# Mutations at the interface between a nanobody and a DUF7716 protein

A glutamate on a β-strand marked the binding site on the target, a DUF7716 domain-containing protein, offering both its backbone and its charge to a 118-residue nanobody. All structures and binding effects described here were computed, and none was measured experimentally.

Target sequence: MPTIPATTASLKHILEHPGDFHGWLCLPQTPWTLDTEAAFIEDAANTEAATPPTTAPHPDWRVTLNSATIEDIVINAHDQVDEPTATQLFDAFVFYIDNQDFILL

Starting nanobody: EVQLVESGGGLVQPGRSLTLSCAASGFISSDDVMGWYRQAPGKQRELVAAITDDRISYADSVKGRFTISRDNAKNSIYLQMNSLRPEDTALYYCAAFVEGELRYILYWGQGTQVTVSS

Folding the sequences together gives this model.
Amino acid sequence: MPTIPATTASLKHILEHPGDFHGWLCLPQTPWTLDTEAAFIEDAANTEAATPPTTAPHPDWRVTLNSATIEDIVINAHDQVDEPTATQLFDAFVFYIDNQDFILL
Amino acid sequence: EVQLVESGGGLVQPGRSLTLSCAASGFISSDDVMGWYRQAPGKQRELVAAITDDRISYADSVKGRFTISRDNAKNSIYLQMNSLRPEDTALYYCAAFVEGELRYILYWGQGTQVTVSS
């Protein structure tokens, strides 16, 4: 019996598999951890992914980064260290949200 | 594939009531989030109310005046708007967050105009 992937995933899973996701990442309000459940949104009428959705699937959640930017964050971390830990990937993600720039690991 | 069609907008006097309807075609589960959003001229689109099978949320500006409801048999949601004010004037959109693999797909209706004026 085929297993349908869940609509949400942990932030850890997303950061460890950034190529599996498409759209804009939505998260609950801070604080975040690697165990924070998150979801991607794709607006059916706006497929360019350059414009963030105006809303999240839950009122308490916020739209953050598109999947391409998250991939870039993870690629940048791998360019700096051979096997970044989940904590390093998380720190890179949070740093980018706070600073609009890549972290120095 | 999902299509959303809003109806029930119109011109009403302040203090009056209006009911908006949104009929969905295509596959929508009772677990999918649906909601009402509005956009006044020169403002950003904002959440009015959202509903799932176990949760309802309202914007602070409409709490106590507006009520969202869902009829799963008709694949529809409704917005009962009481004690309408001029600041409720906006284009009202139905939206659905349809669960997919590893993401939600967001669909919008075309909108229905609500105008509250003397």

Numbering is sequential along each chain and follows no antibody scheme. The binder's CDR3 paired with the target backbone at that glutamate, Glu42, and at Phe40 and Ala44, while also reaching the target loops around Thr7 and Pro57. Each variant was built from the best design so far, called the template, which stayed unchanged unless a variant improved on it.

## L106K and Y107I

Binder Leu106 lay against target Ile41 and Asp43 and formed backbone hydrogen bonds with Glu42 and Ala44, while binder Tyr107 touched Ala44. Incorporating L106K and Y107I was predicted to reduce affinity sharply. No reliable binding arrangement emerged. A charge beside the nonpolar Ile41 may have been costly, although the two mutations were not separated.

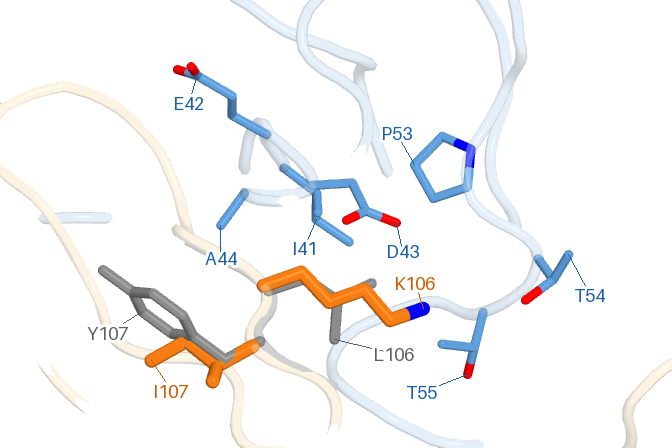
L106K and Y107I laid onto the template's pose near target Ile41 to Ala44, with old side chains gray, new ones orange and target residues blue. In every panel, a dashed line is a polar contact in that particular model; the text counts only contacts that most of the models share.

## L102Y and Y104I

Binder Leu102 contacted target Pro5, Asp20 and Phe21, and binder Tyr104 contacted Thr7, Ala39 and Pro57. The predicted effect of L102Y with Y104I was a loss in affinity. Tyr102 only grazed the target and lacked leucine's backbone bond to Ala6, whereas Ile104 kept the strand pairing and met Pro5 and Pro57. Both sites may depend on shape as well as hydrophobicity.

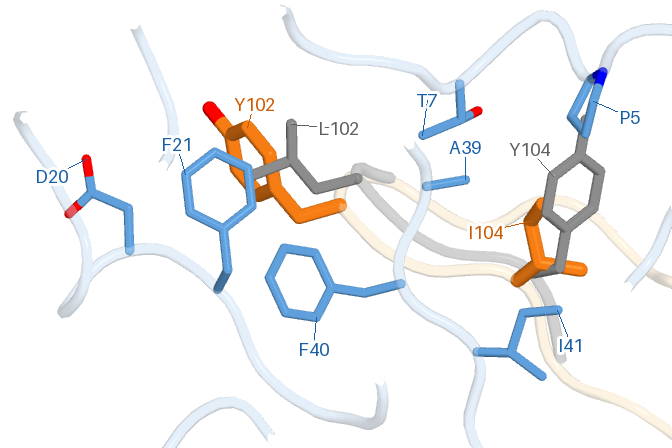
L102Y and Y104I near target Pro5, Thr7, Phe21 and Phe40.

## F97L and Y104V

Binder Phe97 spanned target Ile41, Thr55, Ala56 and Pro57, sharing the proline with binder Tyr104. Applied to the template, F97L and Y104V strongly disfavored modelled binding. Leu97 retained only Pro57, Val104 rested on Pro5, and the nanobody shifted position. The strand pairing survived, suggesting that it could not compensate for the packing lost with the two rings.

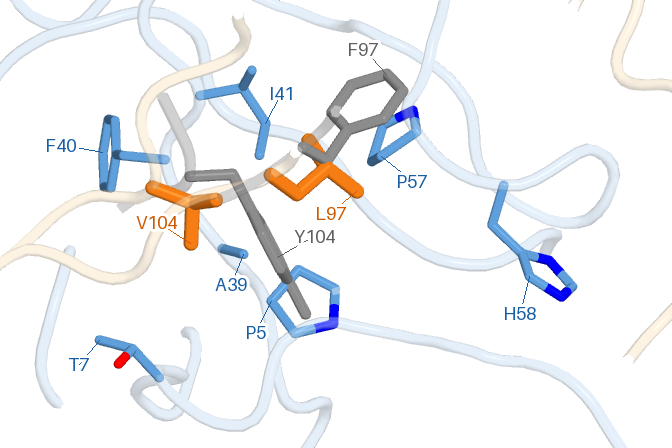
F97L and Y104V near target Pro5, Ile41 and Pro57.

## G100V and R103T

The backbone of binder Gly100 hydrogen-bonded to target Thr7, while binder Arg103 lay on Phe40 and formed a salt bridge with Glu42. With G100V and R103T, the nanobody was predicted to bind much more weakly than the template. Val100 made no lasting contact, and Thr103 reached Ile41 and the His22 backbone. Loss of the salt bridge, or of glycine's flexibility in the loop, could explain the decline.

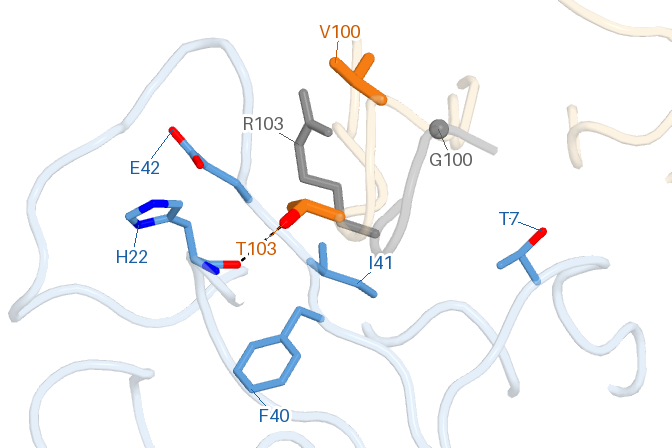
G100V and R103T near target Thr7, His22, Ile41 and Glu42.

## G100T and R103N

G100T and R103N replaced the same binder residues, which faced target Thr7, Phe40 and Glu42. This variant's computed binding fell far below the template's. Asn103 touched Phe40 and hydrogen-bonded to Glu42 and the His22 backbone, but Thr100 scarcely reached Thr7. As in the preceding variant, binder Leu102 lost its backbone bond to Ala6. The added hydrogen bonds apparently could not offset a disturbed loop and a missing charge pair.

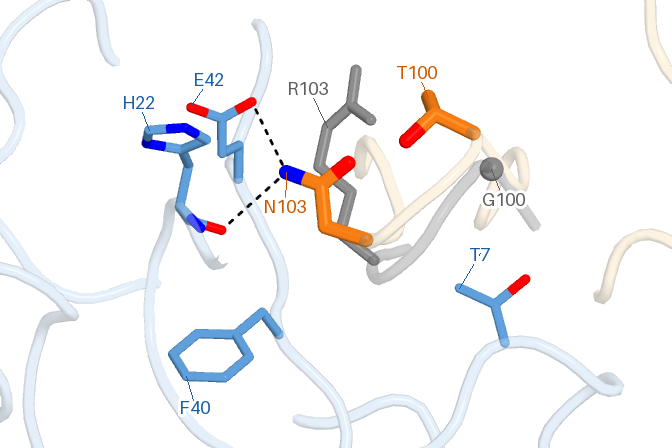
G100T and R103N near target Thr7, His22, Phe40 and Glu42.

## E99D and R103L

Binder Glu99 rested on target Thr7, and binder Arg103 paired with Glu42. Introducing E99D and R103L lowered the predicted affinity. Asp99 still touched Thr7, and Leu103 covered Phe40 and Glu42 but could form no salt bridge. The backbone bonds to target Thr7 and Ala6 disappeared even with binder Gly100 intact, so arginine may also have helped seat the loop.

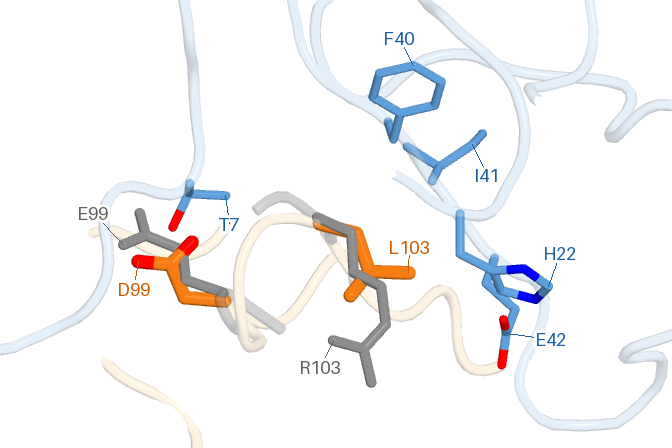
E99D and R103L near target Thr7, Phe40 and Glu42.

## Y104N and L106V

Binder Tyr104 and Leu106 supplied the backbone pairing with target Phe40, Glu42 and Ala44, their side chains reaching Pro57 and Ile41, respectively. For Y104N with L106V, the calculations pointed to a large loss in affinity. The nanobody could not be placed reliably. Smaller side chains may have buried too little surface to support the pairing.

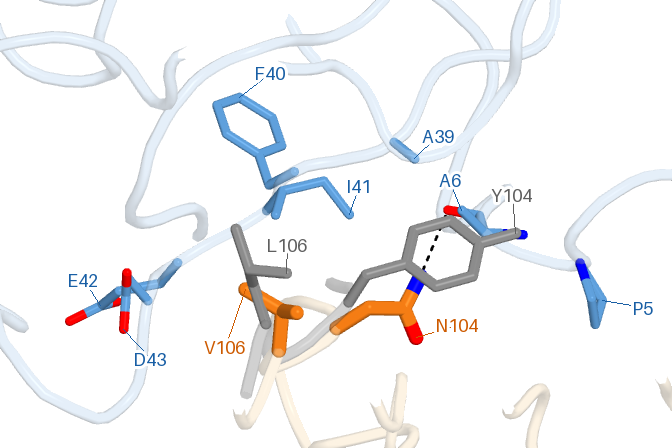
Y104N and L106V near target Pro5 and Ala39 to Asp43.

## F97K and L102Q

Binder Phe97 occupied the patch around target Ile41 and Pro57, and binder Leu102 the one around Pro5 and Phe21. Together, F97K and L102Q heavily disfavored predicted binding. No dependable complex was obtained, plausibly because charged and polar groups pay to shed water against largely nonpolar surfaces.

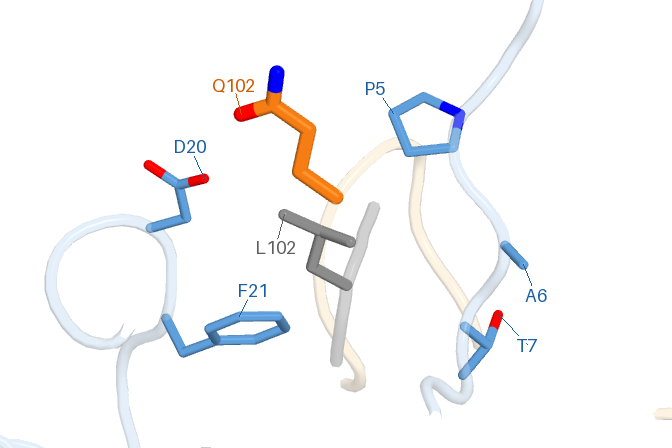
L102Q laid onto the template's pose near target Pro5, Asp20 and Phe21.

## V33M and Y107I

Binder Val33, in CDR1, only brushed target Pro57, and binder Tyr107 lay against Ala44. The nanobody carrying V33M and Y107I was predicted to bind more strongly and became the template. Met33 extended along target Pro57, His58 and Pro59, while Ile107 hardly met Ala44. The longer, flexible methionine offered a plausible explanation, although neither mutation was tested alone. Acceptance of Y107I here also cast suspicion on L106K in the first variant.

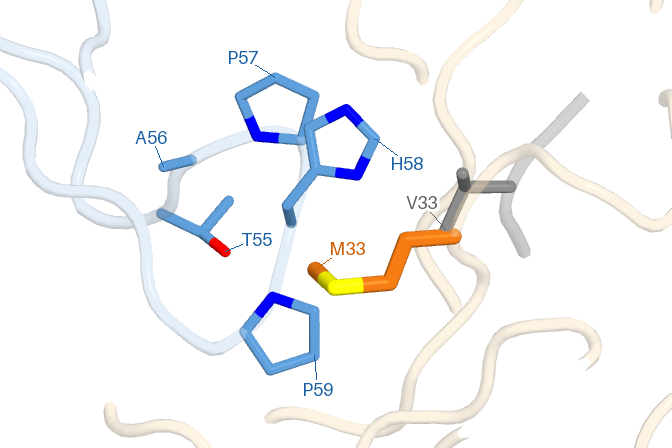
V33M near target Pro57, His58 and Pro59.

## T52R and E99D

In the new template, binder Thr52 touched target Pro59, and binder Glu99 made only marginal contact with Thr7. Modelled binding of the T52R and E99D variant roughly paralleled the template's, and neither mutation was kept. Arg52 added packing and a hydrogen bond to His58, while Asp99 remained peripheral. The contacts did not explain the absence of a gain.

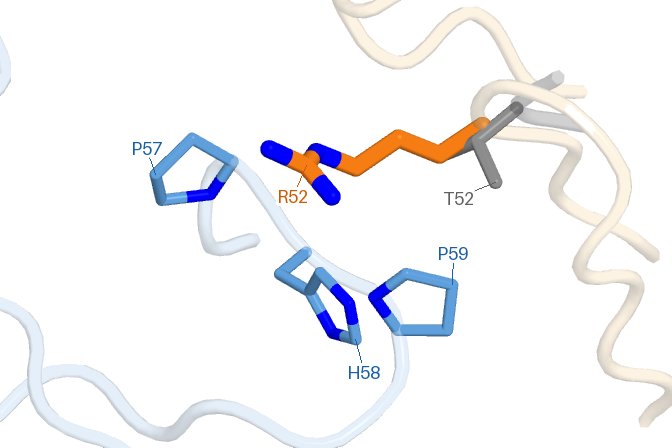
T52R near target Pro57, His58 and Pro59.

## M33V and E99D

Binder Met33 covered target Pro57 to Pro59, and binder Glu99 skimmed Thr7. Incorporating M33V and E99D was predicted to reduce affinity. Val33 contacted Pro57 and His58 and gained a backbone bond to Pro57, but no longer reached Pro59. Since Asp99 changed little at the interface, the shorter side chain at position 33 seemed the likelier cause.

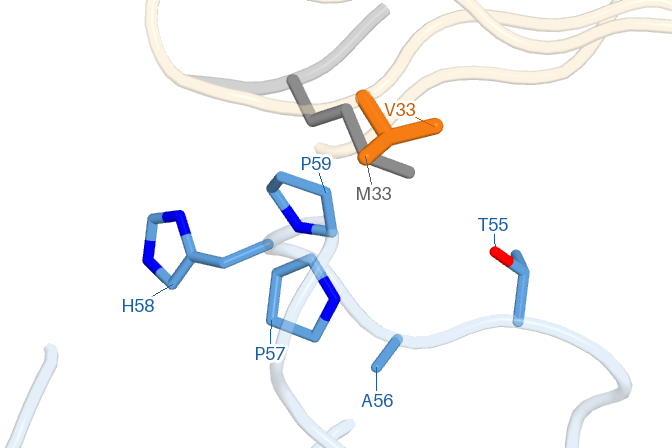
M33V near target Thr55 to Pro59.

## R55F and E101R

Binder Arg55 lay on target Pro59 and formed a salt bridge with Asp60, while binder Glu101 touched Pro5. The prediction for R55F with E101R was no real difference in affinity, so the template stood. Phe55 kept Pro59 without the salt bridge, and Arg101 drew back from Pro5. These outer contacts may have mattered little, or their loss may have been offset by binder Trp108 regaining target Thr55.

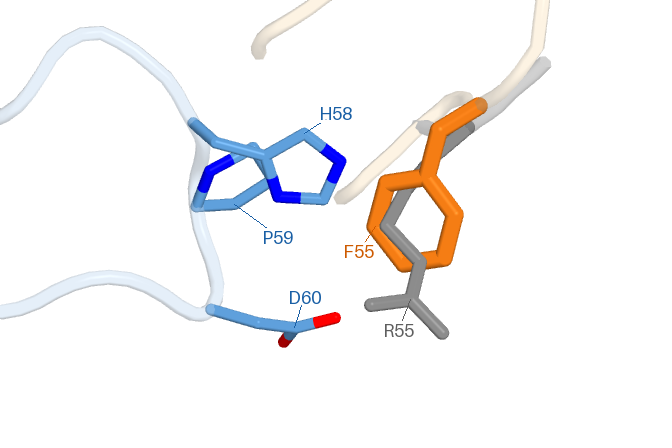
R55F near target His58, Pro59 and Asp60.

## M33V and L102G

Binder Met33 lined target Pro57 to Pro59, while binder Leu102 contacted Pro5 and Phe21 and bonded to the Ala6 backbone. Applied to the template, M33V and L102G strongly disfavored computed binding. Val33 again missed Pro59, and Gly102 lost both the packing and the backbone bond. The decline exceeded that of M33V with E99D, consistent with an anchoring role for leucine.

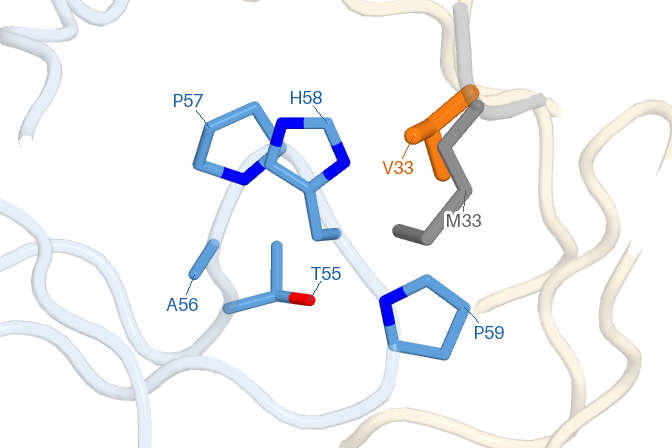
M33V near target Pro57, His58 and Pro59.

## S57R and F97D

Binder Ser57 touched target Pro59, and binder Phe97 sat between Ile41 and the Thr55 to Pro57 segment. With S57R and F97D, predicted binding was far weaker than the template's. The binding arrangement was too uncertain to interpret. As with F97K, a charge at this nonpolar site was a likely cause, though the bulky arginine may have contributed.

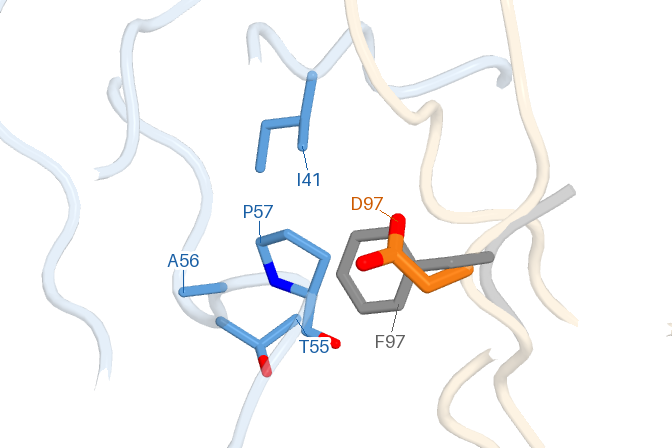
F97D laid onto the template's pose near target Ile41, Thr55, Ala56 and Pro57.

## L102I and Y104F

Binder Leu102 rested on target Pro5 and Phe21, and binder Tyr104 on Thr7, Ala39, Ile41 and Pro57. The L102I and Y104F variant underperformed the template in modelled binding. Ile102 made only glancing contacts and lost the Ala6 backbone bond, while Phe104 kept all of tyrosine's contacts except Ile41. Branching near the backbone may have fitted position 102 poorly, but a role for the tyrosine hydroxyl could not be excluded.

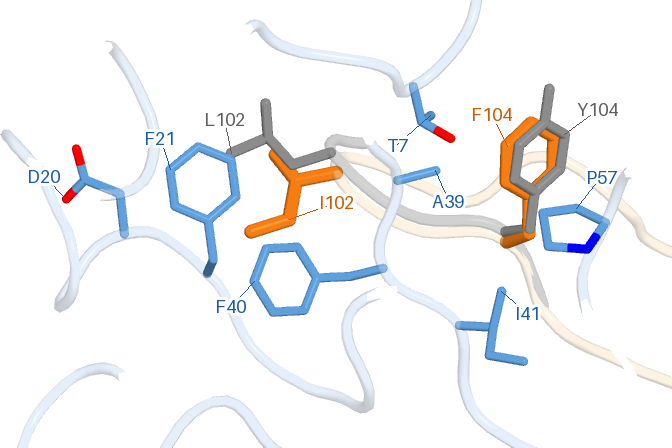
L102I and Y104F near target Thr7, Phe21, Ile41 and Pro57.

## R103E and I105V

Binder Arg103 engaged target Thr7 and Phe40 and formed its salt bridge with Glu42, which binder Ile105 also touched. Introducing R103E and I105V cut the predicted affinity sharply. No trustworthy complex resulted. Repulsion between the new glutamate and target Glu42 seemed a likelier reason than the modest shortening at position 105.

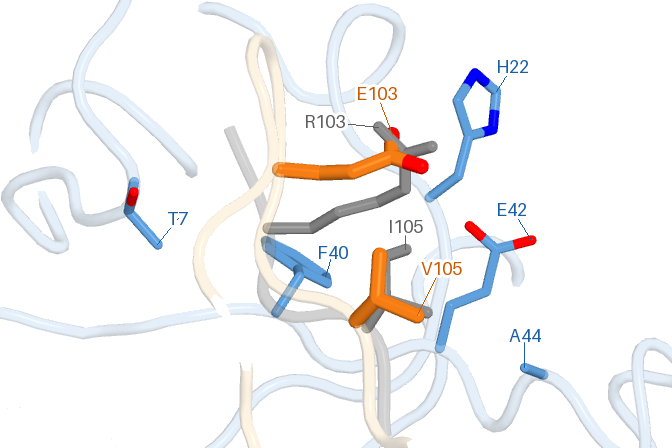
R103E and I105V laid onto the template's pose near target Phe40, Glu42 and Ala44.

## R55K and E99S

Binder Arg55 contacted target Pro59 and Asp60, while binder Glu99 scarcely met Thr7. For R55K with E99S, the calculations indicated a gain in affinity, and both mutations were kept. Lys55 preserved the Asp60 salt bridge but left Pro59, and Ser99 settled against Thr7. Binder Glu101 and Trp108 gained contacts with target Ile4 and Thr55, respectively. A small, neutral serine may have let CDR3 sit closer, although its contribution could not be separated from that of lysine.

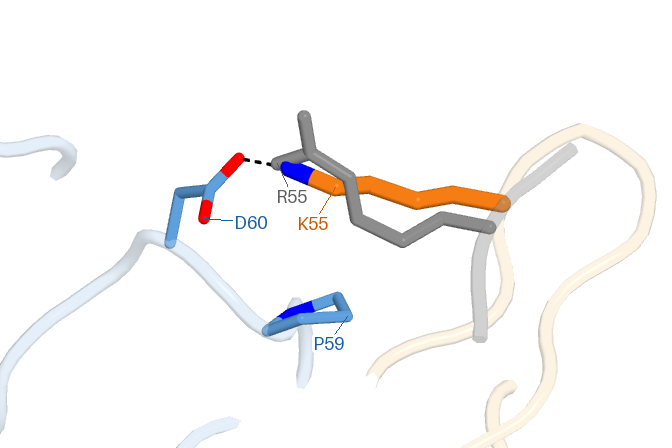
R55K near target Pro59 and Asp60.

## The resulting design and the target's preferences

The best design overall carried V33M, R55K, E99S and Y107I. Its interface was modelled with confidence, and it was predicted to bind better than the starting nanobody.

Final nanobody: EVQLVESGGGLVQPGRSLTLSCAASGFISSDDMMGWYRQAPGKQRELVAAITDDKISYADSVKGRFTISRDNAKNSIYLQMNSLRPEDTALYYCAAFVSGELRYILIWGQGTQVTVSS

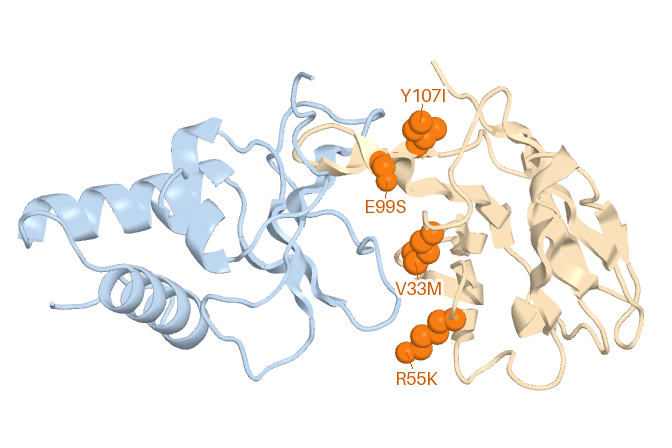
The whole final complex, with the target pale blue, the binder pale orange and side chains that differ from the start shown as orange spheres.

Because mutations came in pairs, preferences at single positions remained inferences. The predictions favored a CDR3 whose backbone at positions 104 and 106 paired with target Phe40, Glu42 and Ala44, supported by well-fitting hydrophobic side chains. On the binder, these were phenylalanine at 97, leucine at 102, tyrosine at 104 and leucine at 106. Glycine at 100 and arginine at 103, opposite target Glu42, completed the core, while binder framework residues Tyr37 and Trp108 hydrogen-bonded to target Thr55 and Asp43.

At the rim, the predictions favored a long nonpolar side chain at binder position 33 along target Pro57 to Pro59, and lysine at 55 near target Asp60 combined with a small, neutral residue at 99. Binder positions 52, 101 and 107 appeared more tolerant. The changes to avoid were charges at 97 or 106, smaller or reshaped side chains at 102 and 104, branched residues at 100, and removal or reversal of the positive charge at 103.